Scientist: What is the starting design, and how does it sit on its target?

Colleague: The target is a SEC-C domain-containing protein from Bacillota, possibly just one domain of it: MSLHRRWSEWIGGQTDDTFDAFWEEYSSAEERIYRDILQRYPAVPQGILGELAESYGIEPVLYMGFLDGINSSLKEPLPLEKFDEQSEFTLDIDYDVLLFNMHVAAADYLYGLEEWDRVFSADEQEAIYSRYRRSKTVIREPKIGRNDPCPCGSGKKYKKCCGKDA

The binder is a nanobody, starting as: QLQLVESGGGLVQAGGSMRLSCAASGSIRGYIMGWHRQAPGKQRELVAAIVGGKTKYDDSVKGRFTISRDNTKNTVYLQMNSLKVEDTAVYYCARRRVGSFVDDYWGQGTQVTVSS

This is the structural model for those sequences.
């Protein structure tokens, strides 16, 4: 069974009675790893999965949990389904995307880490937060300007295409 | 692919109560389930989330709203008490994989309107 499958099955095996202990273990490990990565900025995290897990004092399956979470914030996603404890990799982190995604997830224990100051100035962190606030929209934008290009891709203004009867 | 269907919205007087339901077409066990709301002209905001036995609430609803779930029915609930006019919004259910920063499924929403 692959390491990524083990992580998925560990999550899926939790009950209402076991989940709080699991979450505390996972979120504590996650926080330690992110703090270290941010503290070492601009160093690029890299190495062998099992050795990296050992350096944080956690099981490889927990480190896979961290990788599963950060993968959407990497410049090139890693093929985690193919990884094992001997896999060697580099985390090419897009830090702007990472901080943005931490806000999307409401992960205040992560986006509130003091070590973010080593990566972004206070103004840059505020700009990312402001961009997050502006991006929180649901499926449909309610206010397309009448003279804006129509979102259907016709090349017409909205008022002369999809917005005729608006 | 997973579907989330919200129900239970409608019109209610201020001070009243309402319960929203979110039925999932698949398992919600081991996922972070959340309720978000979007008032007219405002940005969508997280209202409440539940993962395992842990809950998180926006400060504006603490003590008034309760999120819960029934894993056997794959259903998440939002009990809303002491409703205020400012709670008027479309309420959305969302699912997020533990460890992920990105919600992977959203419902179509249910309207809640609180009249004074």

All structures and outcomes here are computed predictions, and none comes from an experiment. Numbering is sequential along each chain, with no antibody scheme.

In the binder's CDR3, V98 rests against target I11, F19, F22, W23 and Y26, F101 sits among target Y34, L98, N101, M102, A105 and L110, and R97 pairs with target D68. CDR2 lies near target F19, D20 and W23, while the framework meets the stretch from target R133 to V138.

Scientist: What happens in the first trial, K56->E in CDR2?

Colleague: It is predicted to be harmless. The lysine's salt bridge to target D108 and hydrogen bond to target A106 disappear, and glutamate finds no lasting partner, so those links appear dispensable. The start remains the working design.

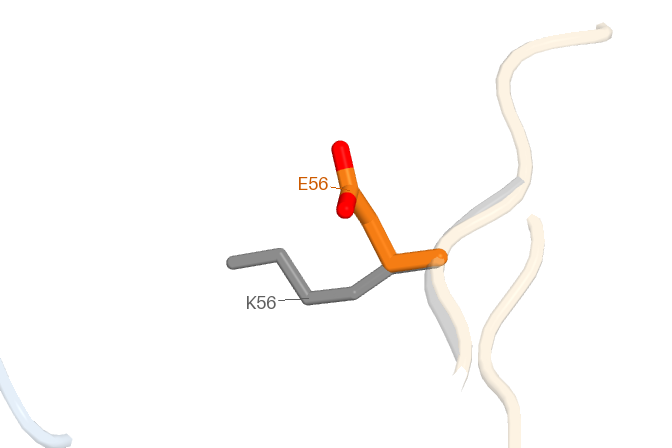
K56->E is shown with the old side chain gray and the new one orange; target residues, otherwise blue, are too distant to be drawn. These views use one predicted model apiece and draw its polar contacts as dashes; only those that persist from model to model count as bonds in the text.

Scientist: And G52->L, in the same loop?

Colleague: That is predicted to strengthen binding. Glycine only grazes target F19 and D20, whereas leucine lies against target Q14, T15 and F19, probably covering exposed surface. Binder K54 also gains a salt bridge to target D20. L52 joins the working design.

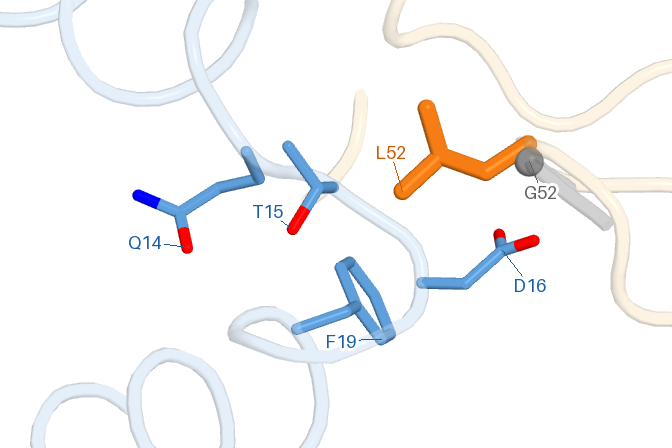
G52->L is shown with target Q14, T15, D16 and F19.

Scientist: What about G53->S next door?

Colleague: The substitution is predicted to be helpful and is carried forward. Serine keeps the backbone hydrogen bond to target D16 and adds one through its hydroxyl, while binder L52 now touches D16 too. Both may steady the loop.

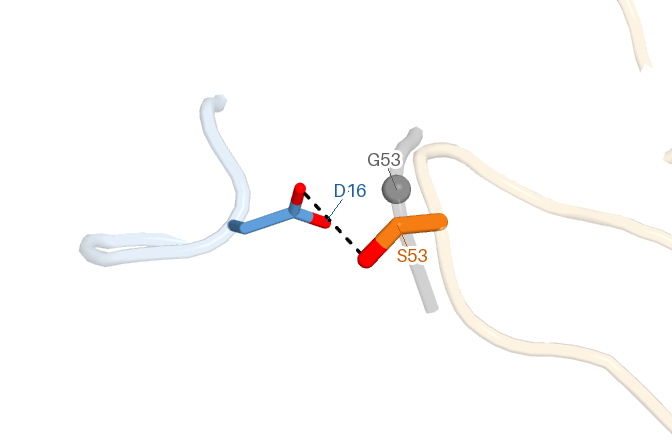
G53->S is shown with target D16.

Scientist: How does G99->W in CDR3 fare?

Colleague: It is predicted to be very harmful. Glycine lies in light contact with target W23, Y26, E30 and G69. With tryptophan, the binder cannot be placed reliably, which suggests there is no room for such a large ring.

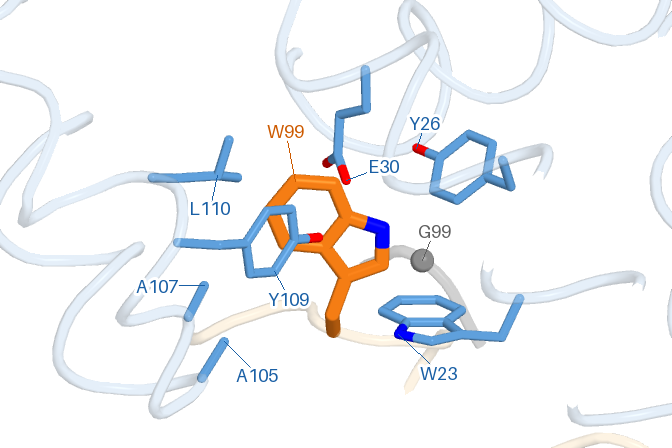
G99->W is overlaid on the earlier pose, with target residues including W23, Y26 and E30.

Scientist: And G30->R, in CDR1?

Colleague: Binding is predicted to weaken. Glycine brushes target I11 and G12, while arginine lies against G12 and forms a salt bridge with target E9. However, the binder shifts and its V98 leaves target F19, which may cost more than the new charge pair provides.

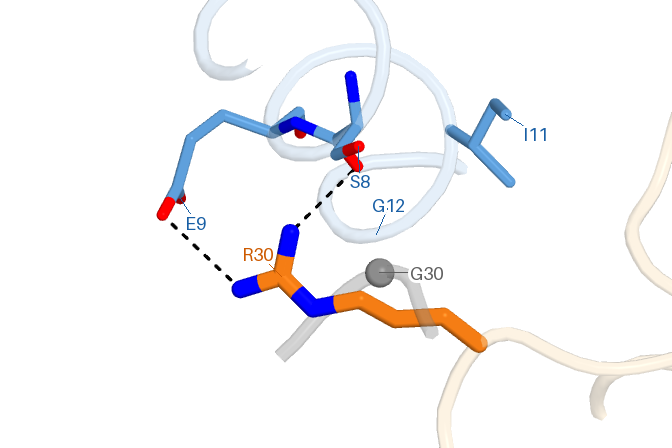
G30->R is shown with target S8, E9, I11 and G12.

Scientist: What does V98->F do in CDR3?

Colleague: It is predicted to weaken binding greatly. In the working design, valine touches target I11, F19 and W23. Phenylalanine also reaches W7, F22 and Y26, but the binder moves and its L52 loses target D16. The ring may be too bulky to fit without displacing the rest.

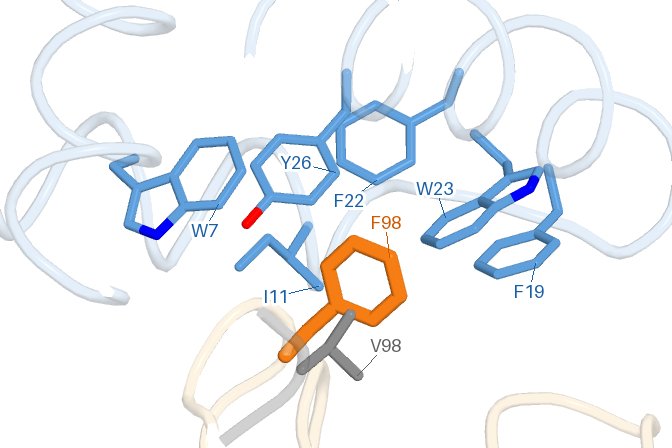
V98->F is shown with target W7, I11, F19, F22, W23 and Y26.

Scientist: What about L52->Q?

Colleague: This one is predicted to be harmful. Glutamine hydrogen-bonds to the backbone of target Q14, but of leucine's packing against target Q14, T15, D16 and F19, only F19 remains. The polar bond seems a poor exchange for that broad contact.

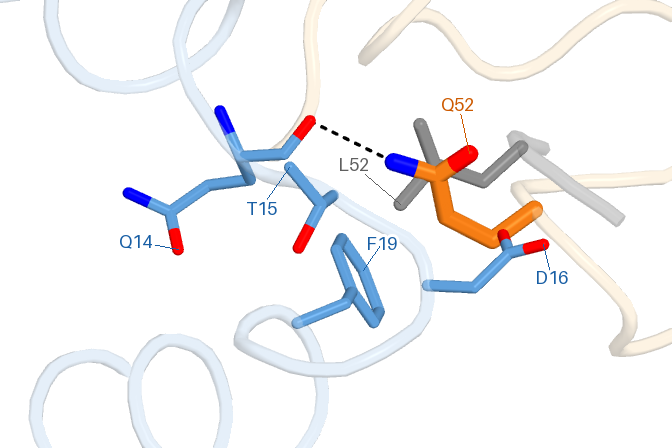
L52->Q is shown with target Q14, T15, D16 and F19.

Scientist: And F101->R in CDR3?

Colleague: A large loss of binding is predicted. Phenylalanine occupies a mostly nonpolar pocket that includes target Y34, L98, M102 and L110. Arginine leaves the binder's placement uncertain, plausibly because burying a charge there is costly.

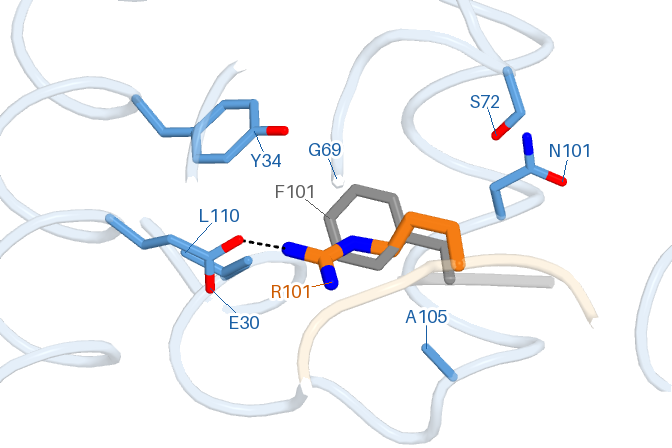
F101->R is shown with target residues including E30, Y34, N101 and L110.

Scientist: How does G30->I compare with the working design?

Colleague: It is predicted to be harmless. Isoleucine turns glycine's faint contact with target I11 and G12 into real packing. Backbone hydrogen bonds appear elsewhere, but binder R97 loses its bond to target S8. The changes may cancel, and G30 stays.

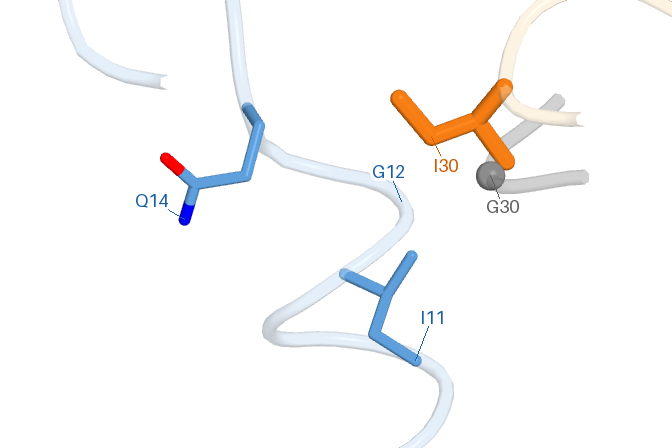
G30->I is shown with target I11, G12 and Q14.

Scientist: What happens with V98->I?

Colleague: Binding is predicted to strengthen, and I98 enters the working design. Isoleucine keeps valine's contacts with target I11, F19 and W23 and adds F22, although binder R29 loses a hydrogen bond to target G12. One extra carbon seems to fill the hydrophobic pocket without the displacement seen with phenylalanine.

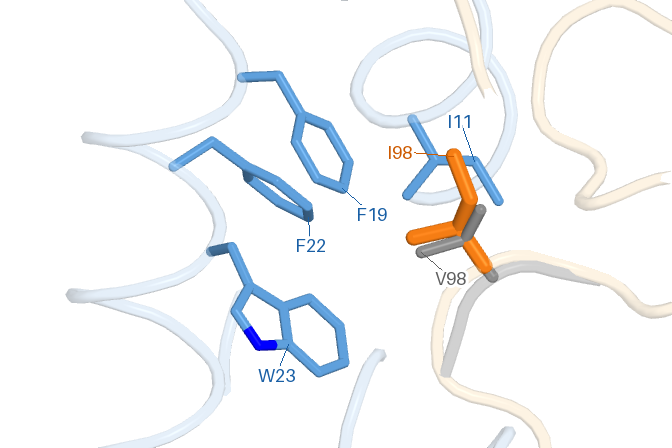
V98->I is shown with target I11, F19, F22 and W23.

Scientist: And F101->T?

Colleague: That is predicted to be severely harmful. Phenylalanine spans the pocket lined by target Y34, L98 and L110, and its backbone bonds to that of target A105. Threonine yields no trustworthy bound arrangement, and is probably too small and polar to replace the ring.

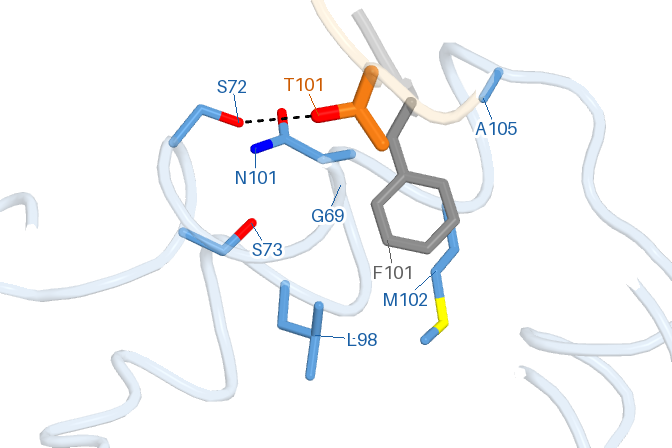
F101->T is shown with target residues including L98, N101, M102 and A105.

Scientist: What does L52->Y do?

Colleague: Predicted binding is about unchanged. Like leucine, tyrosine lies against target Q14, T15 and F19, and it adds hydrogen bonds to the backbone of target I11 and G12. Losses elsewhere, including binder S53's side-chain bond to target D16, may offset these. The working design keeps leucine.

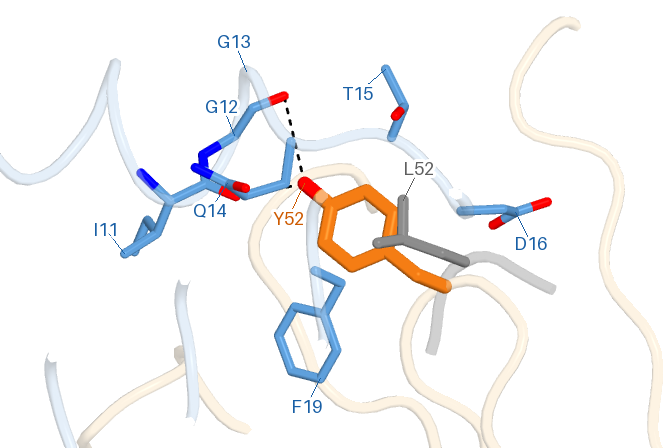
L52->Y is shown with target I11 through D16 and F19.

Scientist: What about G30->N?

Colleague: It is predicted to weaken binding sharply. Where glycine makes little contact, asparagine touches target G12 and bonds to the backbone of target I11 and Q14. Meanwhile, binder Q43 loses target K136, binder F101 its backbone bond to target A105, and binder R97 its bond to target S8. That last loss is tolerated with isoleucine here, and the contacts do not fully explain so large a drop.

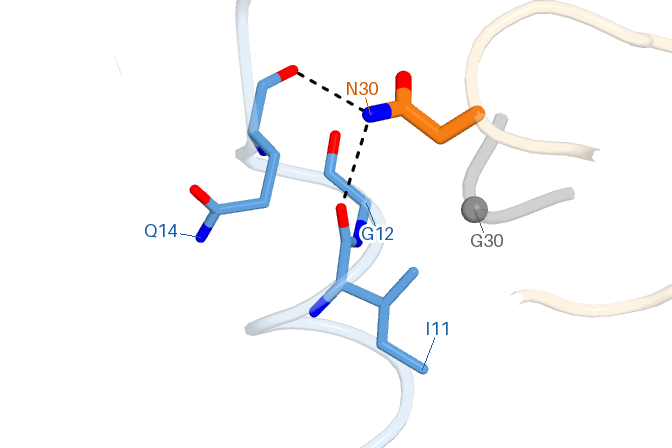
G30->N is shown with target I11, G12 and Q14.

Scientist: And V102->T, in CDR3?

Colleague: The substitution is predicted to be harmful. Both side chains rest against target N101, and the variant even gains hydrogen bonds elsewhere. Threonine swaps a methyl group for a hydroxyl, but the contacts offer no clear reason for the decline.

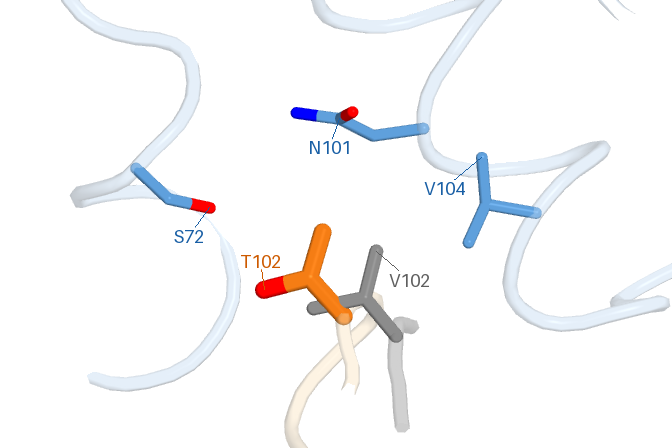
V102->T is shown with target S72, N101 and V104.

Scientist: How does R97->S fare, in the same loop?

Colleague: Much weaker binding is predicted. Arginine forms a salt bridge with target D68 and a hydrogen bond with target S8, while serine scarcely reaches target W7, I11 and D68. The binder shifts, and its R96 and F101 lose interactions with target A105, suggesting that arginine helps hold CDR3 in place.

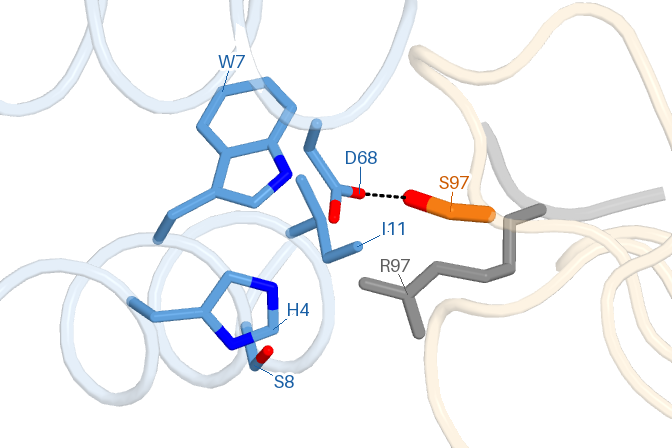
R97->S is shown with target H4, W7, S8, I11 and D68.

Scientist: And L52->G?

Colleague: Returning to glycine is predicted to be very harmful. Leucine's packing on target Q14, T15, D16 and F19 gives way to a faint touch on F19 and D20. The binder moves and its S53 no longer bonds to target D16, so leucine probably also positions its neighbor.

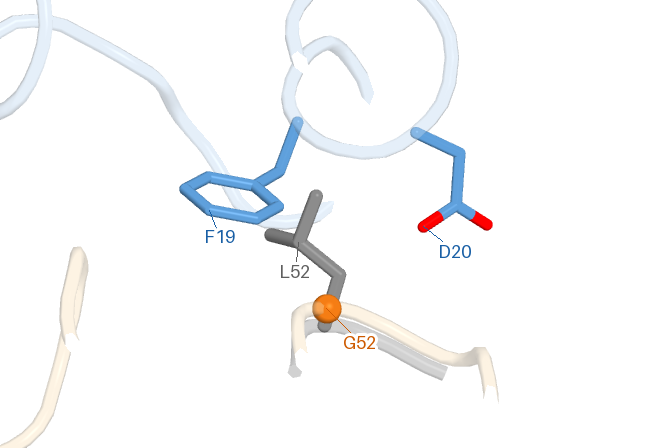
L52->G is shown with target F19 and D20.

Scientist: Which design ranks best overall?

Colleague: The one carrying G52->L, G53->S and V98->I. Its interface is modelled with confidence, and it is predicted to bind far more strongly than the start. Its sequence is: QLQLVESGGGLVQAGGSMRLSCAASGSIRGYIMGWHRQAPGKQRELVAAIVLSKTKYDDSVKGRFTISRDNTKNTVYLQMNSLKVEDTAVYYCARRRIGSFVDDYWGQGTQVTVSS

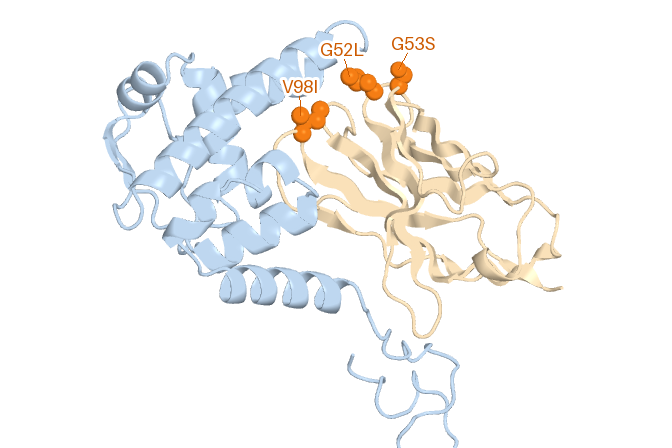
The whole final complex is shown with the target pale blue, the binder pale orange and the side chains that differ from the start as orange spheres.

Scientist: So what does this target want from a binder?

Colleague: In the binder's CDR3, the predictions favor phenylalanine at 101 for the pocket around target Y34 and L98, a medium aliphatic side chain like isoleucine at 98 against target F19, F22 and W23, and arginine at 97 facing target D68. In CDR2, they favor a substantial packing residue at 52, leucine or tyrosine, with serine at 53 bonding to target D16. The binder's lysine at 56 seems optional.

They disfavor tryptophan in place of glycine at 99, phenylalanine at 98, serine at 97, glycine or glutamine at 52, and the polar or charged replacements tried at 30, 101 and 102. Extra contacts alone do not ensure stronger predicted binding, especially when they disturb how CDR2 and CDR3 sit.